# Nanobody substitutions against a MaoC-like domain-containing protein

The target is a MaoC-like domain-containing protein from Nocardiaceae.

Target sequence: MTASTTTSTTVASPADLLTYVGKPLGTSRWRHITQPDVDQFAKATGDEQWIHVDVERAKTGPFGGTIAHGYMTLSLVAPLFDDILKVENLGMGVNYGLNKTRFPAPVPVGSRVRLSATVANAEEIKGGVQIVASITIEREGGDKPVCIAEAVLRYYD

Starting nanobody, numbered sequentially along the chain: QVQLVESGGGLVQAGGSLRLSCAASRSTFIIYMMGWYRQAPGKQRELVADINIKGGTNYADSVKGRFTIARDNAKNTAYLQMNSLKPEDTAVYYCNAIEWVDGLQQLWGQGTQVTVSS

The two are predicted to dock like this:
């Protein structure tokens, strides 16, 4: 039975993030990657390549089954990051952008993934603080991350 | 880096058999797919057979029932047993492997001549 421990950081205000450079924020819940979710993402984006959606063909494809889109895995940053960082006295949080992203390993459908992050940089901006979060998404039972990314997040007073 | 080491080609009479081998050496990455393509003079390269890491296979219609592909994951080696060979099977056979290095990457062997005489 895999331990499902979530750890998190709570800060009293956006300004407190300035003191977190180099510090880990926590680890999210496990998220189950399902074929229906992948099918919905494929339909919404138009990326309906057989490696994602054709279950029967994928059985003899490279992965022995379907895999999630790399961009779907990246999109999980938004909901999973909420598990690991709470900013109090917050006006608004904004996903401002990404610096670098890599997909070092595929995500087989049926896998569980989770996110962890460290603050790589933090700086004052008008009305708040911007951080760069160094994000790792791992697969249960995998030995390489399925996504590594630098997320640029803004937290306004 | 990863190299594909091929063996087993040659000249054989129609109705005969050959067994090709392809080993992926020194890979630190998972080899998800291994297989063979073939190319006869003046023709396009075509898939002959492949096998994924879970044992799932694909075969070209022209070889079904005559060729069998297998792999030994511990050795990163694939084998193509070619039975009931026909002159139409004459071609250069290229080992192909698919690994994941920040995305899918294909590896190709240098090719092995198979010649089937009447």
């Amino acid at each position: 039975m895999t331990a499902s421990t979530t750890t998190s950081t709570t800060v009293a205000s956006p300004a407190d993030l300035l003191t977190y450079v180099g510090k880990p924020l926590g680890t999210s819940r496990w998220r189950h990657i399902t074929q229906p979710d992948v099918d919905q993402f494929a339909k919404a984006t138009g990326d309906e390549q057989w490696i994602h959606v054709d279950v029967e063909r994928a059985k003899t494809g490279p992965f022995g089954g379907t895999i999630a889109h790399g961009y779907m895995t990246l999109s999980l940053v938004a909901p999973l990051f909420d598990d690991i960082l709470k900013v109090e006295n917050l006006g608004m949080g904004v996903n401002y952008g990404l610096n670098k992203t890599r997909f070092p390993a595929p995500v087989p459908v049926g896998s569980r993934v989770r996110l962890s992050a460290t603050v790589a940089n933090a700086e004052e901006i008008k009305g708040g603080v911007q951080i760069v979060a160094s994000i790792t998404i791992e697969r249960e039972g995998g030995d390489k991350p399925v996504c590594i990314a630098e997320a640029v997040l803004r937290y306004y007073d | 880096q990863v190299q594909l080491v091929e063996s087993g080609g040659g000249l054989v009479q129609a109705g005969g058999s050959l067994r090709l081998s392809c080993a992926a050496s020194r890979s630190t990455f998972i080899i998800y797919m291994m297989g063979w393509y073939r190319q006869a003079p003046g023709k396009q390269r075509e898939l002959v057979a492949d096998i994924n890491i879970k044992g799932g296979t694909n075969y070209a219609d022209s070889v079904k029932g005559r060729f069998t592909i297998a792999r030994d994951n511990a050795k990163n080696t694939a084998y193509l047993q070619m039975n009931s060979l026909k002159p139409e099977d004459t071609a250069v056979y290229y080992c192909n492997a698919i690994e994941w290095v920040d995305g899918l990457q294909q590896l190709w062997g240098q090719g092995t001549q198979v010649t089937v005489s009447s």

All structures here are computed, so every effect on binding is a prediction, not a measurement.

## Met33Ser + Trp100Lys

Is this mutant predicted to gain or lose affinity relative to the starting design, our first baseline? It loses a great deal, and no reliable pose emerges. In the baseline, Met33 of CDR1 rests on the target's Gly61 and Pro62. Trp100 of CDR3 lies against the target's Phe63, Ala105 and Pro106 and hydrogen-bonds to its backbone at Phe103 and Pro104. Small serine and charged lysine probably cover these nonpolar loops poorly.

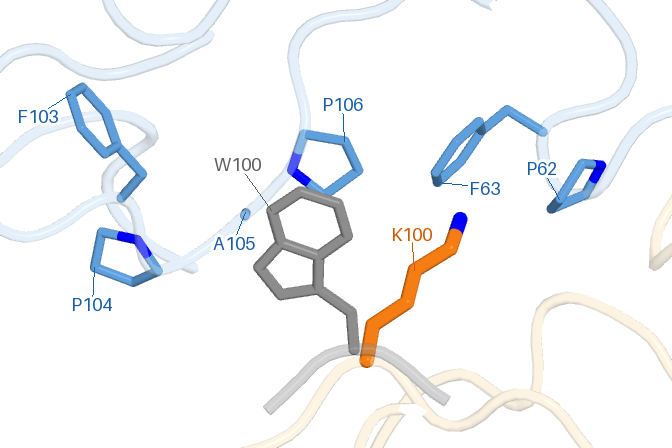
Trp100Lys laid onto the earlier pose, with the old side chain gray, the new one orange and target residues, including Phe63, Phe103 and Pro106, blue. Only one of the repeated predictions is pictured each time, with dashes for its possible hydrogen bonds; the text goes by what most predictions agree on, which may be fewer bonds.

## Gly56Asp + Ile98Leu

Does this mutant improve modeled binding over the baseline? Yes, and it becomes the new baseline. In CDR2, Gly56 only grazes the target, whereas Asp56 sits against its Thr60. In CDR3, Leu98 reaches the target's Pro62, where Ile98 had no steady partner. The binder's Asp102 gains a hydrogen bond to the target backbone at Phe103, while Asn52 loses one at Lys59. The added packing may explain the gain.

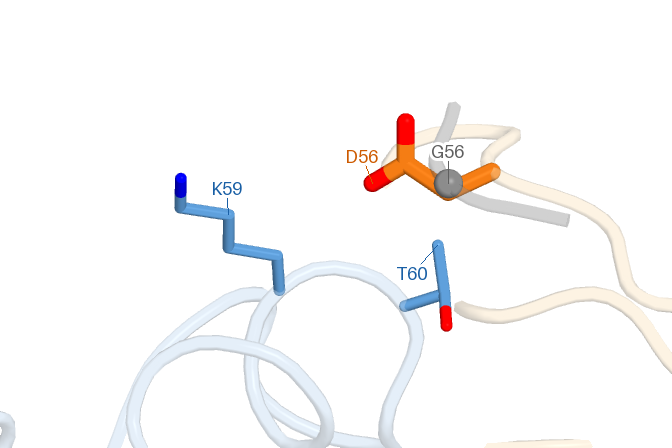
Gly56Asp beside the target's Lys59 and Thr60.

## Tyr32Glu + Met33Trp + Leu98Ile

Does this mutant retain less predicted affinity than the baseline? No, it holds more, and all three substitutions carry forward. The pose shifts. In CDR1, Glu32 keeps only the target's Pro62, giving up Phe63 and Pro106. However, the broad Trp33 ring adds the target's Trp50 to Gly61 and Pro62, and Ile98 now meets the target's Trp50, Pro62 and Phe63.

The target's Arg57 gains a salt bridge from the binder's Asp50 and a hydrogen bond from framework Tyr37. The binder's Asn52 moves its backbone hydrogen bond from the target's Gly61 to Thr60, while Asn58 loses its bond to that backbone. A fuller hydrophobic cluster beside a charge pair plausibly outweighs the losses.

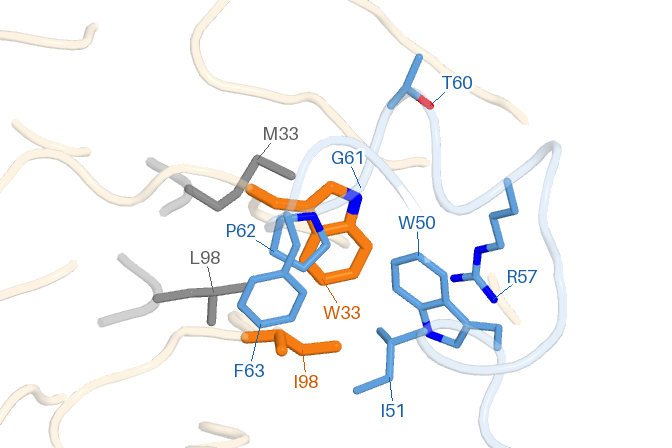
Met33Trp and Leu98Ile near the target's Trp50, Arg57, Pro62 and Phe63.

## Glu32Tyr + Trp33Leu + Asp56Gly

Does this combination reduce the binder's predicted affinity? Yes, sharply. Tyr32 regains the target's Phe63 and Pro106, but Leu33 touches only its Pro62, and Gly56 scarcely reaches its Thr60. The pose shifts, restoring several starting contacts and breaking the links to the target's Arg57. This suggests that the arrangement engaging its Trp50 and Arg57 is the more favorable one.

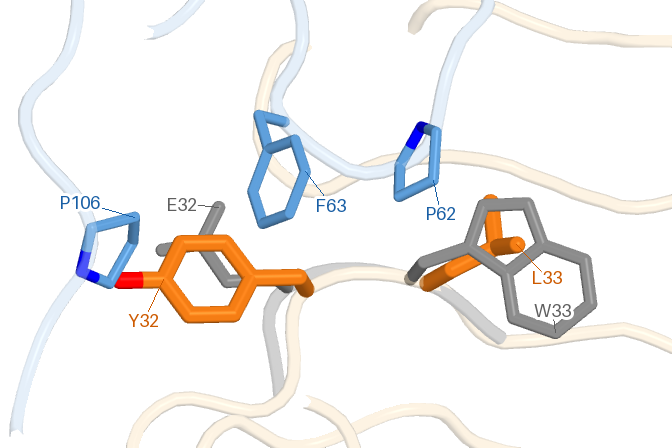
Trp33Leu and Glu32Tyr near the target's Pro62, Phe63 and Pro106, with the old binder laid onto the new pose.

## Asp56Ala + Glu99Arg

Does this mutant gain or lose computed affinity? It gains, and it replaces the baseline. Ala56 rests on the target's Thr60 as aspartate did, so that contact apparently needs no charge. In CDR3, Arg99 merely brushes the target's Phe63, like glutamate before it. The binder's Ile98 adds the target's Ile51, while Glu32 leaves its Pro62. These small changes do not clearly explain the gain.

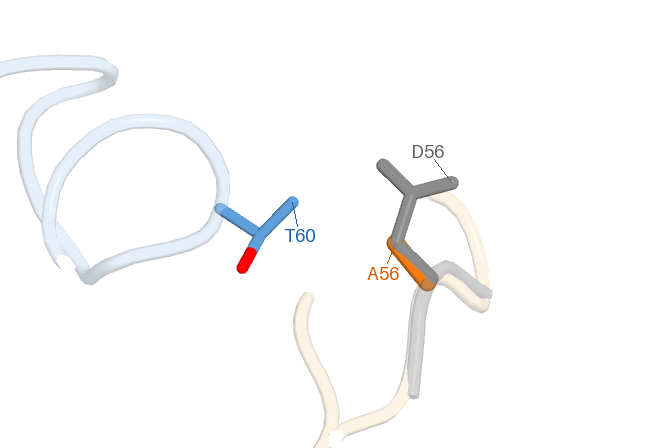
Asp56Ala next to the target's Thr60.

## Asn52Arg + Asn58Lys + Gln106Arg

Is binding predicted to improve with this mutant? No, it declines steeply, with no dependable pose. The baseline's CDR2 asparagines hydrogen-bond to the target's Thr60, Asn52 to its backbone, while Gln106 of CDR3 hardly meets the target's Gln49. Long, positive side chains may overshoot these short polar contacts and sit poorly near the target's Arg57.

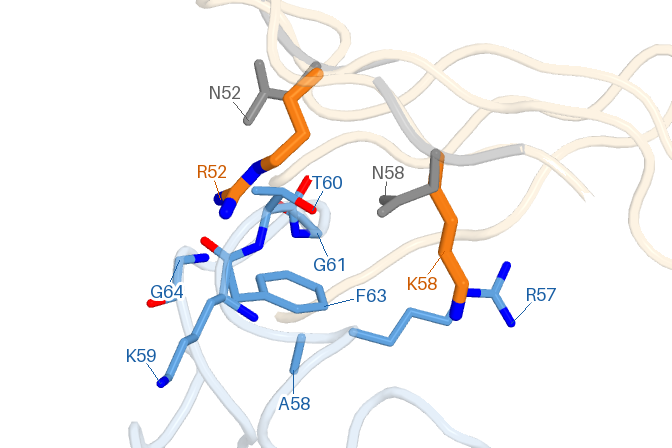
Asn52Arg and Asn58Lys laid onto the earlier pose, near the target's Arg57, Lys59 and Thr60.

## Asp50Pro + Ile98Leu + Gly103Asp

Does this mutant retain less modeled affinity than the baseline? Yes, far less. Pro50 in CDR2 cannot form the salt bridge to the target's Arg57, and the Tyr37 hydrogen bond goes too. Leu98 keeps the target's Trp50 and Pro62 but loses Ile51 and Phe63. In CDR3, Asp103 gives up glycine's backbone-to-backbone hydrogen bond with the target's Phe103. Leucine was part of an earlier gain, so its effect probably depends on the pose and its neighbors.

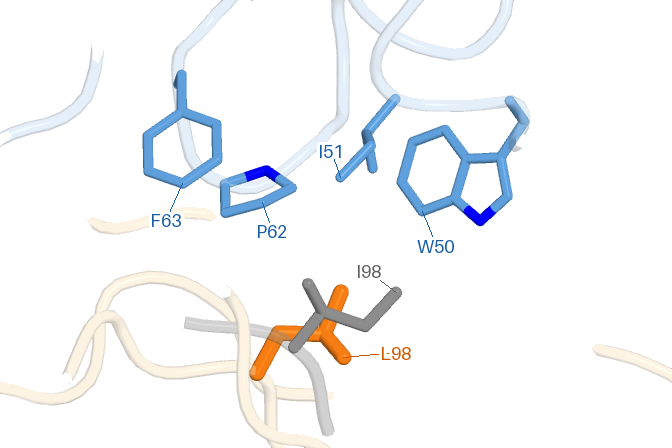
Ile98Leu among the target's Trp50, Ile51, Pro62 and Phe63.

## Trp33Tyr + Asn58Gly + Leu104Arg

Do these substitutions reduce predicted affinity? Yes, greatly. Tyr33 preserves tryptophan's contacts and adds the target's Thr60, but Gly58 cannot keep the hydrogen bond to that residue. In CDR3, Arg104 still touches the target's Ile51 and bonds to its Gln49, yet abandons the Phe63 that leucine covered. The binder's Ile98 also loses the target's Ile51 and Phe63. New polar contacts seem not to repay the lost hydrophobic packing.

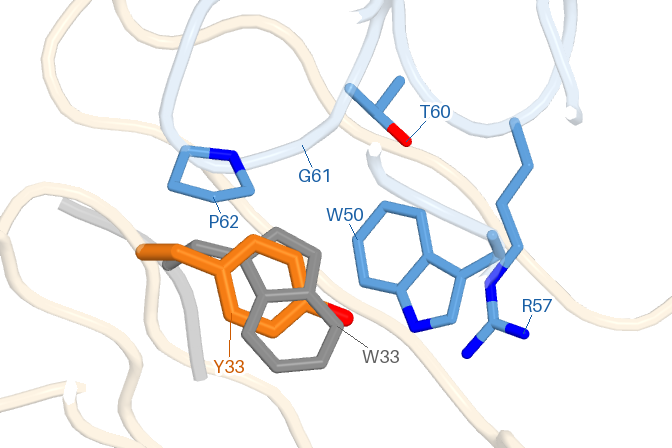
Trp33Tyr beside the target's Trp50, Thr60, Gly61 and Pro62.

## Trp100Ile + Gly103Trp

Is this mutant expected to gain or lose affinity? It loses heavily and has no convincing pose. The baseline's Trp100 spans the target's Phe63, Ile67, Phe103, Ala105 and Pro106. Isoleucine offers less surface and no side-chain hydrogen-bond donor. A bulky tryptophan may also crowd the spot where the binder's Gly103 meets the target backbone.

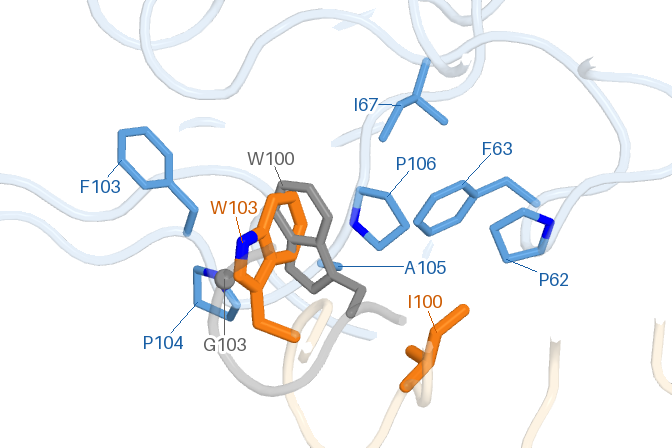
Trp100Ile and Gly103Trp near the target's Phe63, Ile67, Phe103 and Pro106.

## Asp50Asn + Arg99Leu + Leu104Phe

Does this mutant bind better than the baseline in the predictions? No, much worse, and its placement is uncertain. Asn50 resembles aspartate in shape but lacks the charge that pairs with the target's Arg57. Phe104 may be too large for leucine's place against the target's Ile51 and Phe63. The binder's Arg99 has little direct contact to lose.

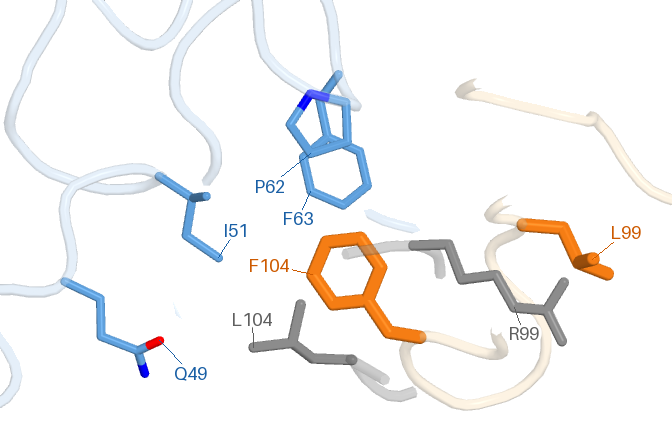
Leu104Phe and Arg99Leu near the target's Ile51, Pro62 and Phe63.

## Ile30Pro + Trp33Gly

Does this mutant retain less computed affinity? Yes, it retains less. Position 30 in CDR1 has no steady target contact before or after. Gly33 leaves the target's Trp50 and Gly61 and barely reaches Pro62, while the binder's Ile98 and Leu104 lose the target's Ile51. Removing the ring probably loosens the cluster. The drop is milder than in the Leu33 and Tyr33 mutants, suggesting that their accompanying substitutions also mattered.

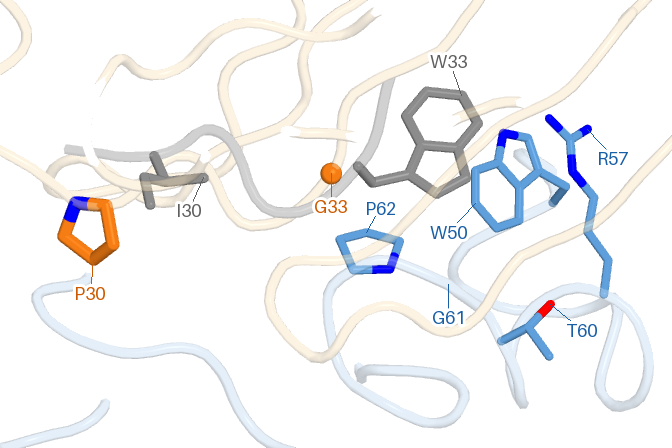
Trp33Gly and Ile30Pro, with the target's Trp50, Gly61 and Pro62.

## Asn52Thr + Ala56Asn + Trp100Met

Does this set reduce modeled affinity? Yes, severely, leaving no trustworthy pose. Thr52 may be too short to reach the target's Thr60 backbone as asparagine does, and Asn56 adds bulk beside the same residue. Met100 is hydrophobic but lacks tryptophan's flat ring and its hydrogen-bonding NH.

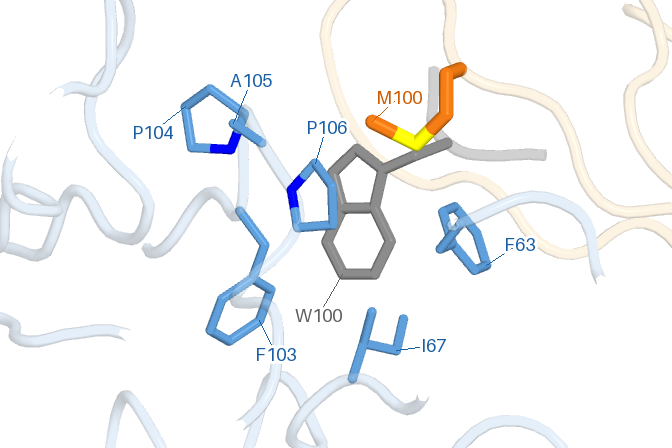
Trp100Met among the target's Phe63, Ile67, Phe103 and Pro106.

## Asp102Phe + Leu104Ser

Does predicted affinity rise or fall with this mutant? It falls a long way, and the binder finds no reliable placement. The baseline's Asp102 forms a salt bridge with the target's Lys144, which phenylalanine cannot do. Ser104 is probably too small and polar to cover the target's Ile51 and Phe63.

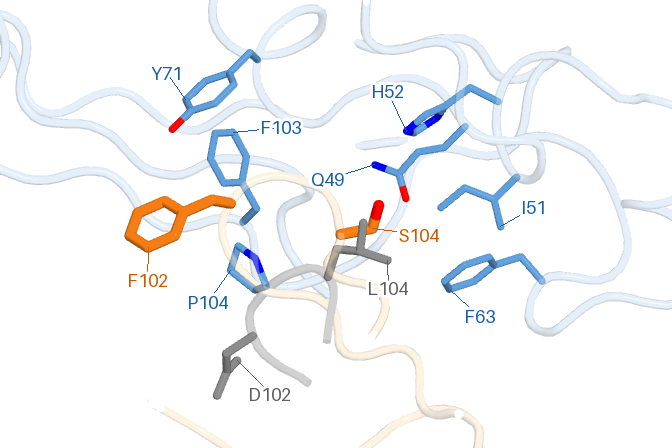
Leu104Ser and Asp102Phe near the target's Ile51, Phe63 and Phe103.

## Arg99Glu + Trp100Phe + Asp102Gly

Is modeled binding improved in this mutant? No, it is far weaker. Phe100 keeps much of tryptophan's packing but loses the target's Ile67 and the hydrogen bonds to its Phe103 and Pro104 backbone. Gly102 drops the salt bridge to the target's Lys144, Glu99 makes no steady contact, and the binder's Gly103 loses its backbone bond. Aromatic packing alone appears insufficient to anchor this loop.

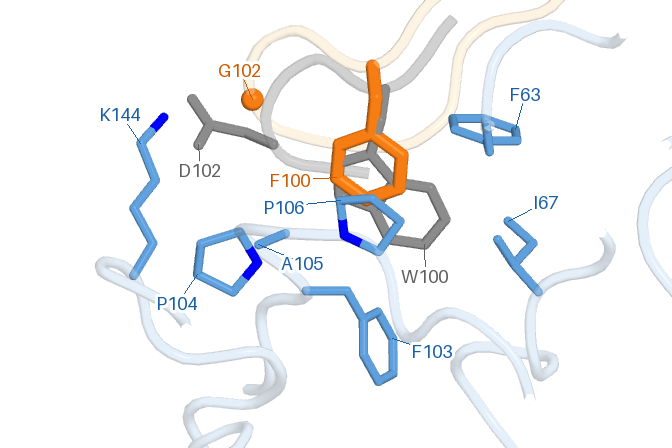
Trp100Phe and Asp102Gly near the target's Phe103, Pro104 and Lys144.

## Asp50Pro + Leu104Ile

Is this mutant predicted to retain less affinity than the baseline? Yes, much less, with no credible pose. Proline again removes the charge facing the target's Arg57 and may distort the binder's strand. Ile104 stays hydrophobic, but its different branching could alter the fit against the target's Ile51 and Phe63. The two effects cannot be separated.

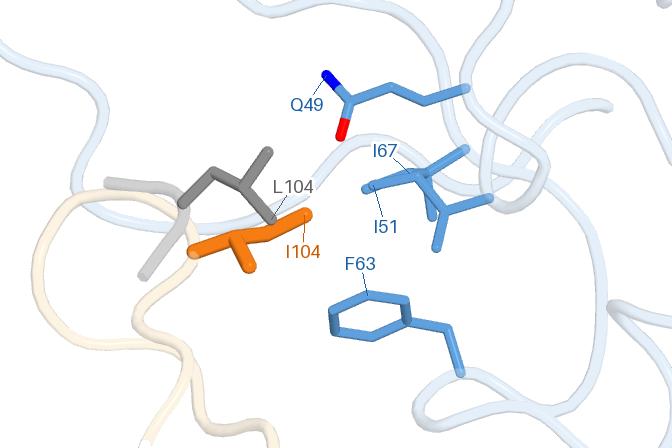
Leu104Ile beside the target's Ile51, Phe63 and Ile67.

## Ile98Trp + Asp102Gly + Gly103Leu

Do these substitutions reduce expected affinity? Yes, drastically, and the pose is unresolved. Tryptophan may overfill the space Ile98 occupies among the target's Trp50, Ile51, Pro62 and Phe63. Gly102 removes the charge paired with the target's Lys144, and Leu103 may hinder the close backbone approach that glycine allows.

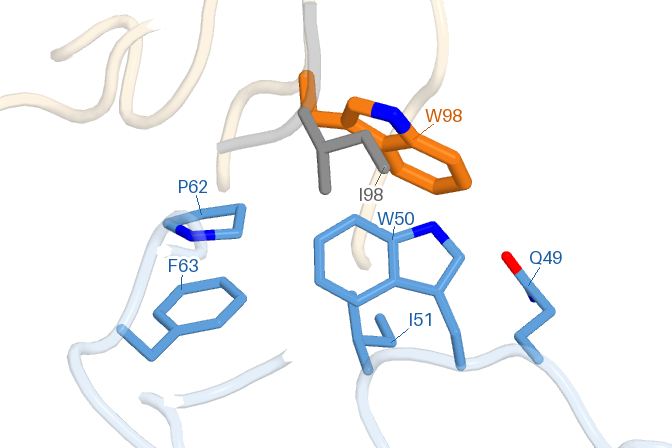
Ile98Trp among the target's Trp50, Ile51, Pro62 and Phe63.

## Ala56Ile + Ile98Thr

Does this mutant gain or lose predicted affinity? It loses substantially, and no firm pose is found. Thr98 keeps isoleucine's branching but brings a hydroxyl and less surface into the hydrophobic cluster. Ile56 may be awkwardly shaped beside the target's Thr60, where alanine and aspartate both fit.

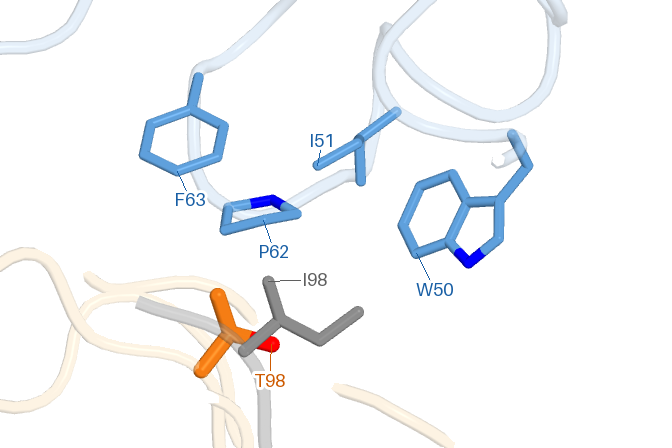
Ile98Thr facing the target's Trp50, Ile51, Pro62 and Phe63.

## The best design and what the target favors

The best design carries Tyr32Glu + Met33Trp + Gly56Ala + Glu99Arg. It is predicted to bind far better than the start, with a confidently modeled interface.

Final sequence: QVQLVESGGGLVQAGGSLRLSCAASRSTFIIEWMGWYRQAPGKQRELVADINIKGATNYADSVKGRFTIARDNAKNTAYLQMNSLKPEDTAVYYCNAIRWVDGLQQLWGQGTQVTVSS

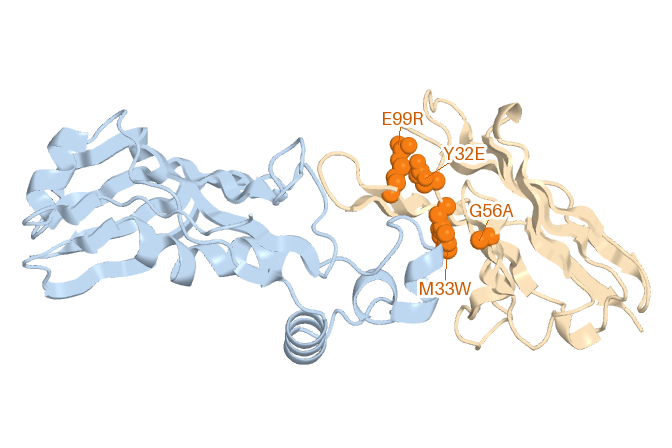
The final complex, with the target pale blue, the binder pale orange and side chains that differ from the start as orange spheres.

Because substitutions always came in groups, preferences at single positions are inferences. The predictions favor a hydrophobic center, with the binder's Trp33, Ile98 and Leu104 covering the target's Trp50, Ile51, Pro62 and Phe63. They also favor tryptophan at binder position 100, where it both packs and hydrogen-bonds along the target's Phe103 to Pro106 loop, with a compact Gly103 nearby in the binder.

Around this center, the models favor the binder's Asp50 and Tyr37 facing the target's Arg57, and Asp102 facing its Lys144. The target's Thr60 suits short polar side chains at binder positions 52 and 58 and a small one at 56. The predictions argue against removing either paired aspartate, replacing either tryptophan, crowding position 103, or putting polar or oversized side chains at 98 and 104.